The target was a toxin from Rhodospirillales, with the sequence: MPSYRLSKRAEDDIKRIYRYGIETFGQKQADIYFDALFDKFDSIAQAPSIYQAIDAIRPGYRRCVFGSNTIYYRSDNNGTVIARILGREDPILANI

The starting design was a minibinder of 85 residues: MLKIFIKVPRKNVDEFFDFILEEAKKSGDEENIENAKEIVKVLAAQFAESDSDDEVLFFLNGLSLDARDQAFIYFYLFKGALKRR

Predicted starting complex, target first:
């Protein structure tokens, strides 16, 4: 079963989002969101080509909207790398 | 103050500790390795005091902030790894 890895920046994004989620909505709601988020990472790794390519912005990258976030990733014969998880209002293109 | 906990099936606790240490080694990051050692040390002490038959409840509040953040990532990565087997 194909797997993925997280970039260092994606790990930092996850930590920021999780802290915000716990502080704002409590751990139960944050855990529900993060269980689903990590399930989405697995889904992306299993079928990486089904989400929107963004080659005009960053060659080789794709994006998948998930809740209030967008998952940016790349995939090739060596596997899938989750590159960033950014919010809807973030200056997305400057941060990739 | 945040109350932070995770639940790990008792049968998987030793494997979880090994997973944390191995993931940190793979990163090659000294800070990740030191955080992983802290996580395992703190959680192992809680495990030693646990009498649960099914799931062990781990409180992360005793960890430094950086180690706490990292423990959540290891936990979710570990759950995914179990599902893939």
């Amino acid at each position: 079963m194909p797997s993925y890895r997280l970039s260092k920046r994606a790990e930092d994004d996850i930590k920021r989002i999780y802290r915000y989620g716990i502080e704002t909505f409590g751990q139960k709601q944050a855990d529900i969101y993060f269980d689903a988020l990590f399930d989405k990472f697995d889904s992306i790794a299993q079928a990486p080509s089904i989400y929107q390519a963004i080659d005009a912005i960053r060659p080789g990258y794709r994006r998948c909207v998930f809740g209030s976030n967008t998952i940016y990733y790349r995939s090739d014969n060596n596997g899938t790398v989750i590159a960033r998880i950014l919010g809807r209002e973030d200056p997305i293109l400057a941060n990739i | 103050m945040l109350k932070i906990f995770i639940k790990v099936p008792r049968k998987n606790v030793d494997e979880f500790f090994d997973f944390i240490l191995e993931e940190a080694k793979k990163s090659g990051d000294e800070e990740n390795i030191e955080n992983a050692k802290e996580i395992v040390k703190v959680l192992a002490a809680q495990f030693a005091e646990s009498d649960s038959d099914d799931e062990v409840l781990f409180f992360l509040n005793g960890l430094s902030l950086d180690a706490r953040d990292q423990a959540f990532i290891y936990f979710y990565l570990f759950k995914g790894a179990l599902k893939r087997r």

The site lay mostly on the toxin's helices. It combined hydrophobic side chains (Tyr4, Ile14, Tyr18, Ile22, Phe34, Phe38) with a basic group (Lys8, Lys15, Arg19) and an acidic row (Asp31, Asp35, Asp39, Asp42). The binder met it chiefly with its third helix, and also with residues near its N-terminus.

All structures and binding changes described here came from computer prediction, not laboratory measurement. Each step altered the best design so far, called the baseline, and was compared with it.

## Step 1: Position 77

Phenylalanine was put in place of the binder's Leu77, which had rested against the toxin's Tyr4 and Phe38. Computed binding went down sharply, and the substitution was dropped. The variant could not be placed reliably on the target. Since both residues are hydrophobic, the size or rigidity of the ring was the likely difficulty.

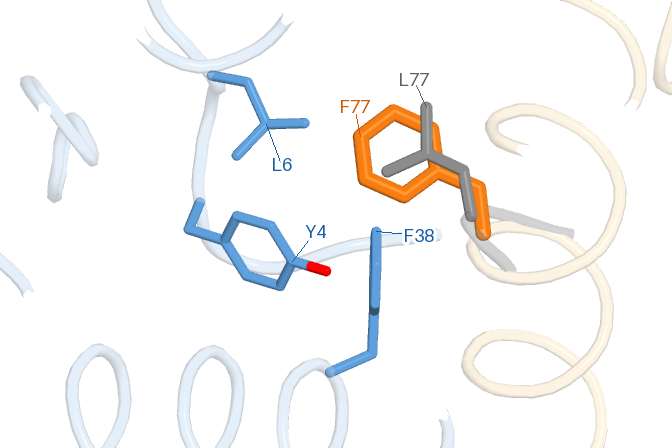
Phenylalanine (orange) in place of the binder's Leu77 (gray), with the toxin's Tyr4, Leu6 and Phe38 in blue. These views use one predicted model apiece and draw its polar contacts as dashes; only those that persist from model to model count as bonds in the text.

## Step 2: Positions 4 and 72

The binder received glutamine in place of Ile4 and glutamate in place of Phe72. Both old residues had touched the toxin's Ile22, and the phenylalanine also its Tyr18. The pair was predicted to diminish binding greatly and was discarded. No dependable complex emerged. Polar groups may have been costly against this hydrophobic surface, though neither substitution could be singled out.

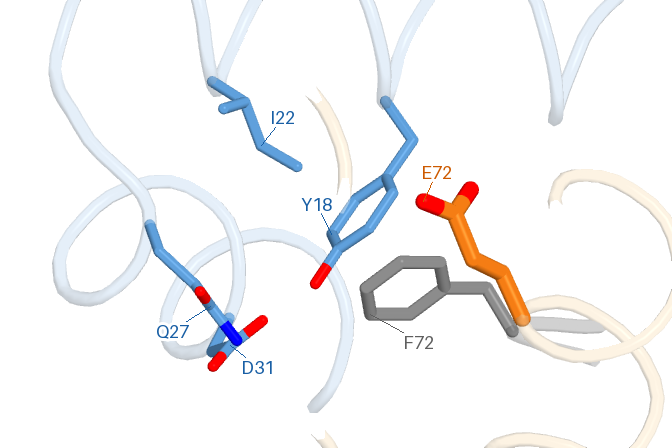
Glutamate in place of Phe72, with the toxin's Tyr18, Ile22, Gln27 and Asp31.

## Step 3: Positions 76 and 77

Phenylalanine went in place of Tyr76, and tyrosine in place of Leu77. The original tyrosine had hydrogen-bonded to the toxin's Asp31 and lain against its Phe34, Asp35 and Phe38, while the leucine met its Tyr4 and Phe38. Computed binding fell far below the baseline, which stood.

Phe76 kept the packing but lacked the hydrogen bond, and Tyr77 left the toxin's Phe38 and bonded to the backbone of its Leu6. Either the missing hydroxyl or the bulk at position 77 could have been responsible.

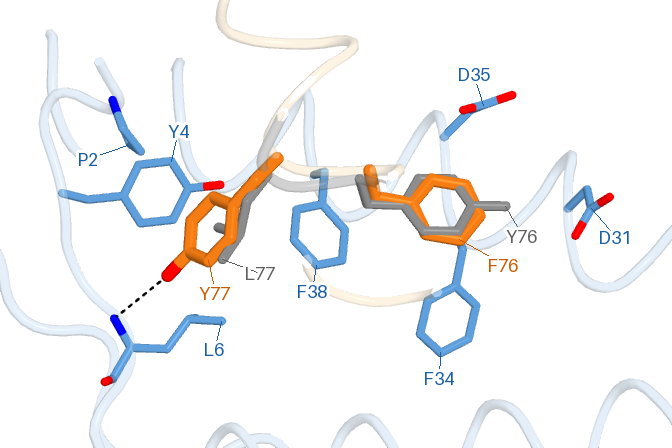
Phenylalanine in place of Tyr76 and tyrosine in place of Leu77, with the toxin's Tyr4, Leu6, Asp31, Phe34 and Phe38.

## Step 4: Positions 72 and 77

Glutamine in place of Phe72 and valine in place of Leu77 altered the partners of the toxin's Tyr18 and Ile22, and of its Tyr4 and Phe38, respectively. Together they were predicted to diminish binding severely, and neither was kept. The binder shifted, its Phe5 parting from the toxin's Gln27. The glutamine only grazed target Tyr18, and the valine met target Pro2 and Phe38. The altered packing probably seated the helix differently.

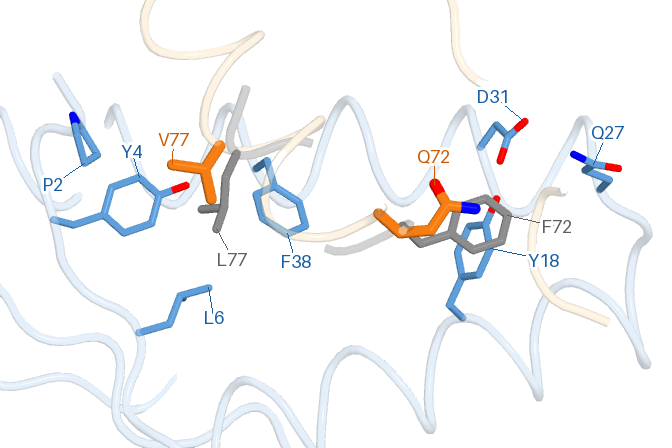
Valine in place of Leu77 and glutamine in place of Phe72, with the toxin's Pro2, Tyr4, Tyr18 and Phe38.

## Step 5: Positions 69 and 84

This step put glutamate in place of Asp69, which had a salt bridge to the toxin's Arg19, and isoleucine in place of Arg84, which had bridged to its Asp42 and touched its Met1. Computed binding went down steeply, so the baseline remained. Glu69 preserved its bridge, whereas Ile84 merely touched target Ser3. The lost ion pair was a plausible cause, although this step did not isolate it.

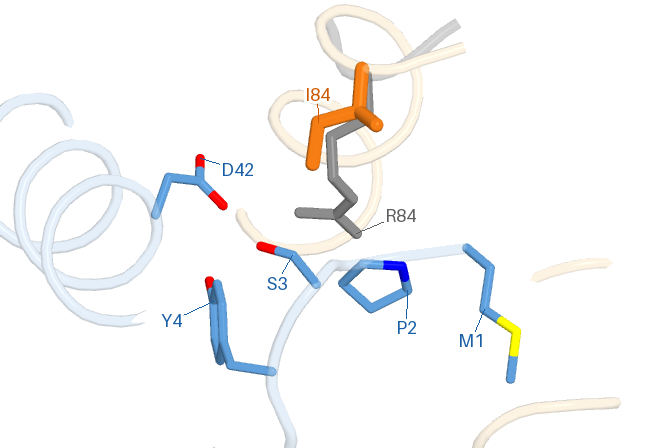
Isoleucine in place of Arg84, with the toxin's Met1, Ser3 and Asp42.

## Step 6: Position 83

The binder's Lys83 had formed a salt bridge with the toxin's Asp39. Histidine in its place was predicted to diminish binding greatly and was rejected. The bound arrangement became uncertain. Shorter than lysine and mostly uncharged at neutral pH, histidine presumably could not sustain the bridge.

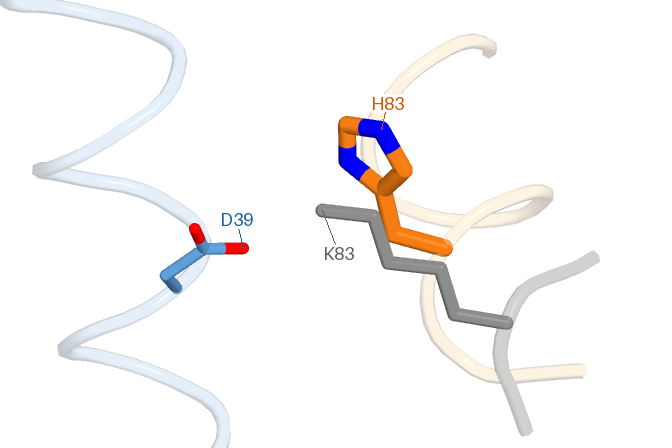
Histidine in place of Lys83, with the toxin's Asp39.

## Step 7: Positions 2 and 73

Lysine was introduced in place of Leu2, and threonine in place of Ile73. The leucine had touched the toxin's Ile22 and Glu23, the isoleucine its Glu11, Ile14 and Lys15. Computed binding dropped heavily, and both were set aside. With no trustworthy complex to inspect, the added charge and the smaller, more polar helix residue both remained possible causes.

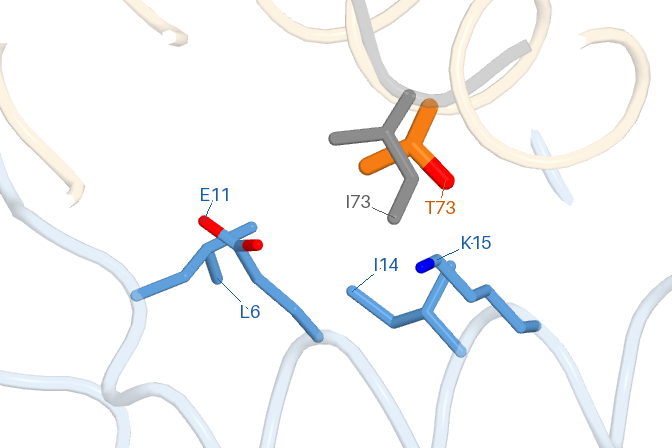
Threonine in place of Ile73, with the toxin's Leu6, Glu11, Ile14 and Lys15.

## Step 8: Position 73

Glycine alone went in place of Ile73, the partner of the toxin's Glu11, Ile14 and Lys15. Computed binding went far down, leaving the baseline as it was. The variant found no reliable position on the target. Glycine offers no side chain for packing and tends to destabilize helices, and either effect could have mattered.

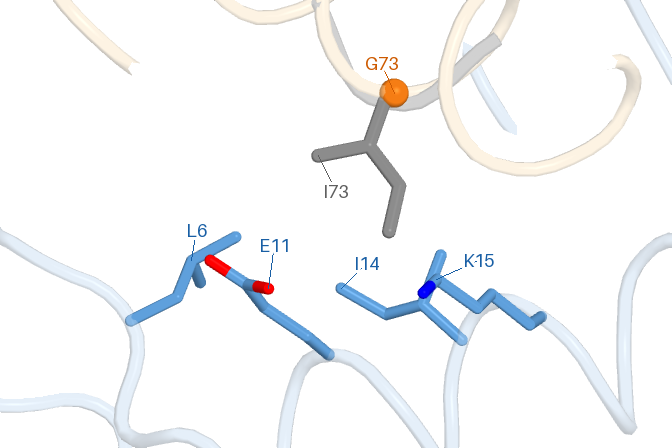
Glycine in place of Ile73, overlaid on the earlier design's pose, with the toxin's Leu6, Glu11, Ile14 and Lys15.

## Step 9: Position 4

Methionine was tried in place of Ile4, a loop residue lying against the toxin's Ile22. It was predicted to diminish binding and was not retained. Met4 only brushed target Gln27, suggesting that the branched isoleucine had held this small hydrophobic contact better than a flexible chain could.

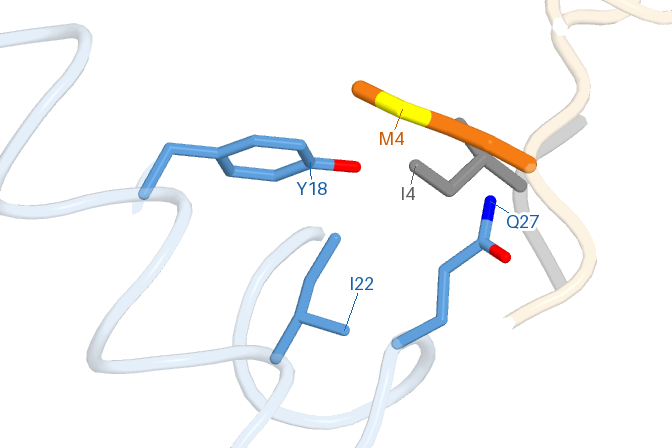
Methionine in place of Ile4, with the toxin's Tyr18, Ile22 and Gln27.

## Step 10: Position 2

With arginine in place of Leu2, which had touched the toxin's Ile22 and Glu23, computed binding went down, and the baseline stood. Arg2 made no lasting contact despite the nearby acid, and the binder's Asp29 lost its salt bridge to target Lys8. The long, charged side chain may have preferred solvent.

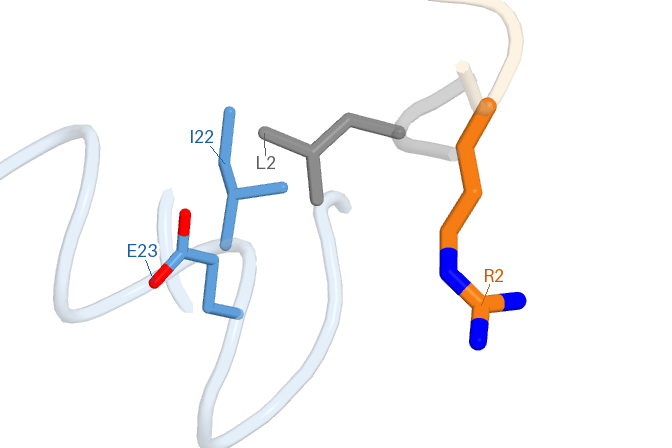
Arginine in place of Leu2, with the toxin's Ile22 and Glu23.

## Step 11: Position 69

The binder's Asp69 had lain against the toxin's Lys15 and paired with its Arg19. Methionine in its place was predicted to diminish binding and was dropped. Met69 touched both basic residues but could form no salt bridge, and the binder's Ile4 and Phe5 lost their contacts. Packing apparently did not make up for the negative charge.

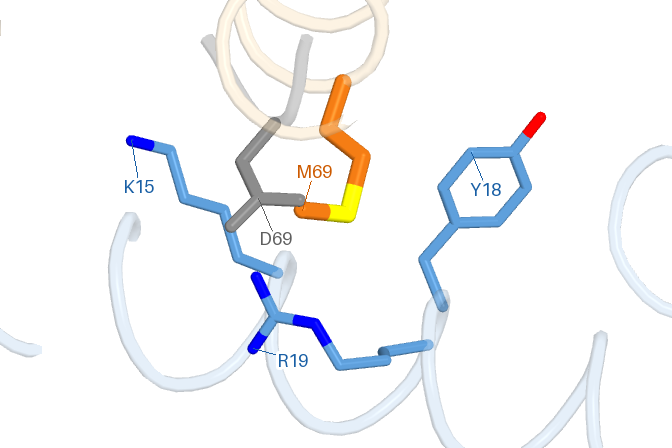
Methionine in place of Asp69, with the toxin's Lys15, Tyr18 and Arg19.

## Step 12: Position 65

Glutamine was put in place of Leu65, a third-helix residue with no consistent target contact. Computed binding went up, and this variant became the baseline. Gln65 lay against the toxin's Arg19, although the binder lost its bridge to target Lys8 and its contact with target Met1. A polar amide probably suited this charged edge better than leucine had.

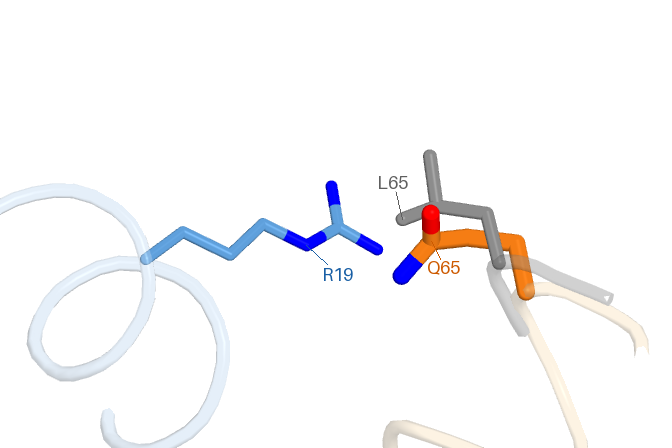
Glutamine in place of Leu65, with the toxin's Arg19.

## Step 13: Position 77

Glutamine next went in place of Leu77, still seated against the toxin's Tyr4 and Phe38. The substitution was predicted to diminish binding, so leucine stayed. Gln77 reached only target Phe38. Together with the earlier variants, this suggested a spot that favored both leucine's shape and its nonpolar character.

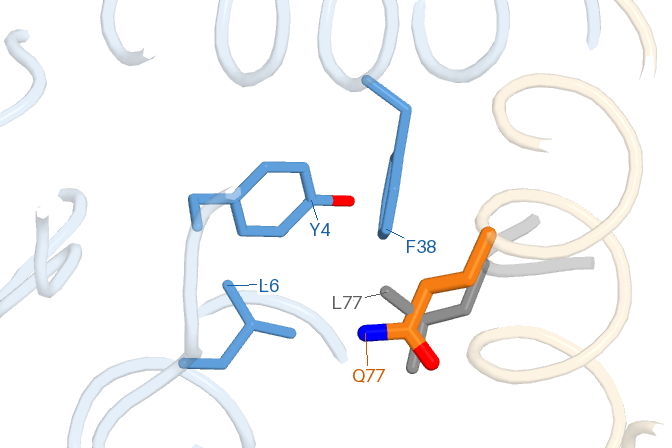
Glutamine in place of Leu77, with the toxin's Tyr4, Leu6 and Phe38.

## Step 14: Positions 5 and 69

The binder received tyrosine in place of Phe5, which had met the toxin's Gln27 through packing and a backbone hydrogen bond, and glutamate in place of Asp69, the partner of its Lys15 and Arg19. Computed binding was essentially unchanged, and neither was adopted.

Tyr5 reproduced the old contacts. Glu69 kept the bridge and added packing against target Tyr18 and Arg19, but the binder's Tyr76 lost its hydrogen bond and its Ile4 lost contact. Gains and losses may have cancelled.

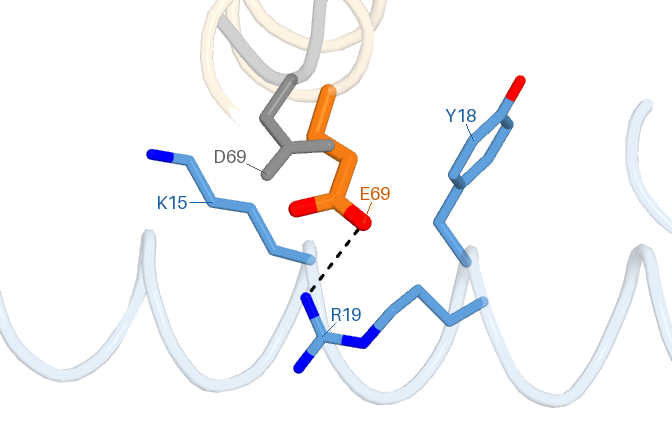
Glutamate in place of Asp69, with the toxin's Lys15, Tyr18 and Arg19.

## Step 15: Position 2

In this baseline the binder's Leu2 touched only the toxin's Ile22. Glutamine in its place left computed binding about level, and the baseline was retained. Gln2 made only glancing contact with target Ile22 and Gln27, so leucine's packing appeared dispensable.

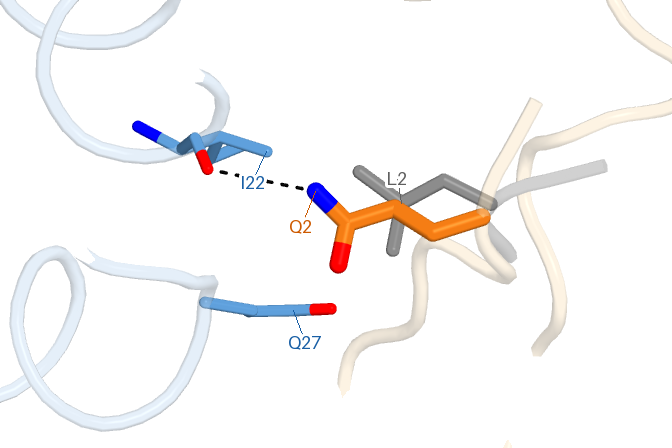
Glutamine in place of Leu2, with the toxin's Ile22 and Gln27.

## Step 16: Positions 2 and 72

Glutamine in place of Leu2 was now combined with alanine in place of Phe72. The leucine had touched the toxin's Ile22, and the phenylalanine, in this baseline, its Tyr18 and Phe34. The pair was predicted to boost binding, and both joined Gln65 in the baseline.

Gln2 lay against target Ile22, and Ala72 still met target Tyr18. Elsewhere, the binder's Asp29 and Asn32 gained a salt bridge and a hydrogen bond to the toxin's Lys8, and the binder's Asp66 bridged to the toxin's Lys15. Because Gln2 alone had changed little, alanine seemed decisive, at least in its company. A small nonpolar side chain may have let the helix settle more favorably, without the polarity of the glutamate and glutamine tried there earlier.

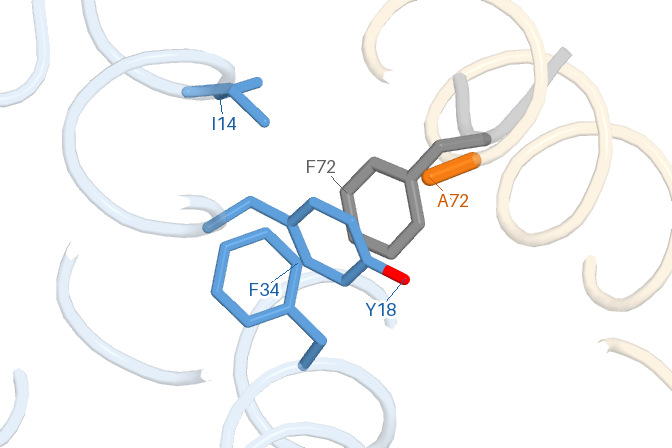
Alanine in place of Phe72, with the toxin's Ile14, Tyr18 and Phe34.

## Step 17: Position 70

Phenylalanine went in place of Gln70, which had lain along the toxin's Lys15 and hydrogen-bonded to it. Computed binding went down sharply, and glutamine was kept. Phe70 found no stable partner, and the new contacts of the binder's Asn32 and Asp66 disappeared. The amide had probably supported a wider polar network that the ring could not join.

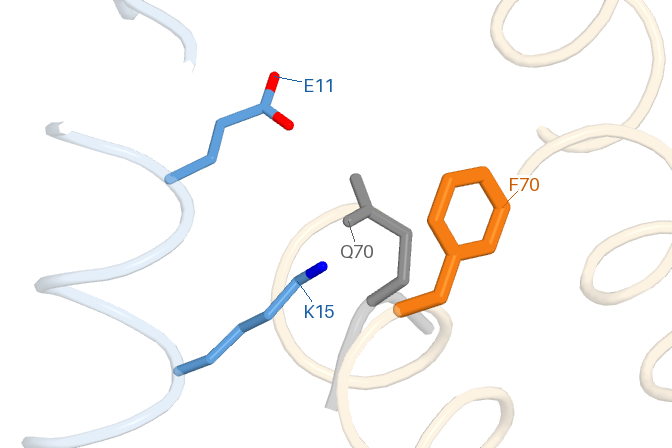
Phenylalanine in place of Gln70, with the toxin's Glu11 and Lys15.

## Step 18: Position 69

Glutamate was tried by itself in place of Asp69, which still touched the toxin's Lys15 and bridged to its Arg19. This was predicted to boost binding and was carried forward. Glu69 kept both contacts and also lay against target Arg19, which the binder's Gln65 no longer touched. The extra methylene probably added packing while preserving charge. In steps 5 and 14, the accompanying substitutions or the different baselines may have hidden this benefit.

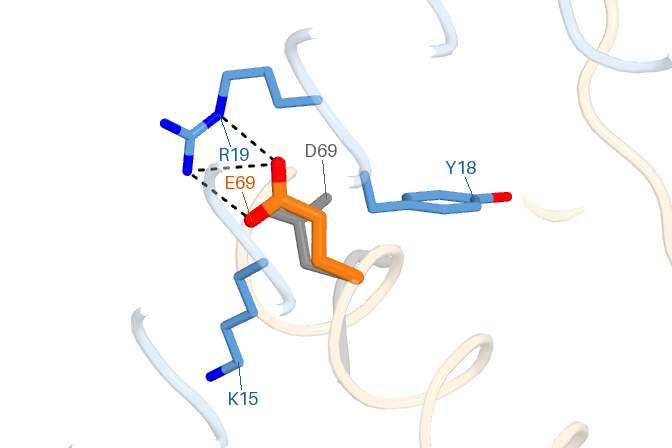
Glutamate in place of Asp69, with the toxin's Lys15, Tyr18 and Arg19.

## Step 19: Position 84

The binder received glutamate in place of Arg84, the salt-bridge partner of the toxin's Asp42. Computed binding went down, and arginine stayed. Glu84 sat close to that same aspartate, so an attraction had most likely become a repulsion.

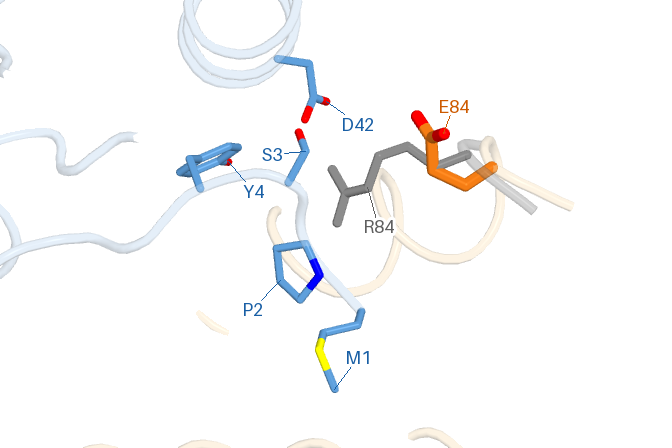
Glutamate in place of Arg84, with the toxin's Met1, Ser3 and Asp42.

## The resulting design

The best design overall was the one from step 18: MQKIFIKVPRKNVDEFFDFILEEAKKSGDEENIENAKEIVKVLAAQFAESDSDDEVLFFLNGLSQDAREQAAIYFYLFKGALKRR

It carried glutamine in place of both Leu2 and Leu65, glutamate in place of Asp69 and alanine in place of Phe72. Its computed binding was far above that of the start, and its interface was predicted with confidence.

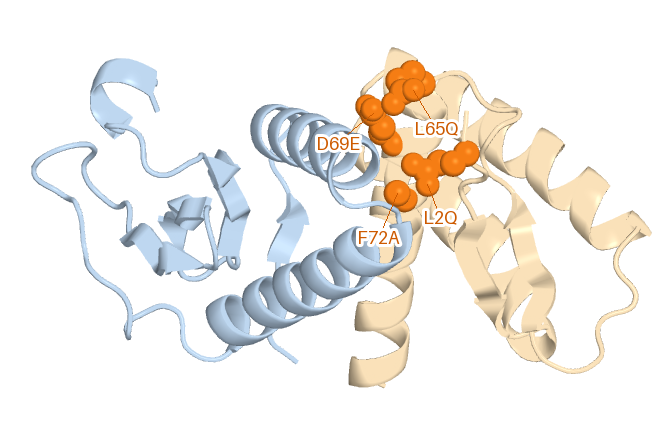
The whole final complex, with the toxin pale blue, the binder pale orange and the side chains that differ from the start as orange spheres.

Against this toxin, the predictions favored a helix with a closely fitted hydrophobic center. The binder's Ile73 lay against target Ile14, and its Leu77 against target Tyr4, Leu6 and Phe38. Its Tyr76 covered target Phe34 and Phe38 while bonding to target Asp31. At binder position 72, alanine was preferred to a large ring.

Around that center, the predictions favored complementary charge. The binder's Lys79, Lys83 and Arg84 paired with the toxin's Asp35, Asp39 and Asp42. Its acids Asp29, Asp66 and Glu69 paired with the toxin's Lys8, Lys15 and Arg19, supported by the binder amides Asn32 and Gln70. At the edges, glutamine was favored at binder position 65 and tolerated at 2, while isoleucine was preferred to methionine at 4.

The binder changes to avoid, by these predictions, were an aromatic or polar residue at 77, glycine at 73, phenylalanine at 70, arginine at 2, and loss or reversal of charge at 69, 83 or 84. Polar residues at 72 and removal of the hydroxyl at 76 also looked unfavorable, but were tested only alongside other substitutions.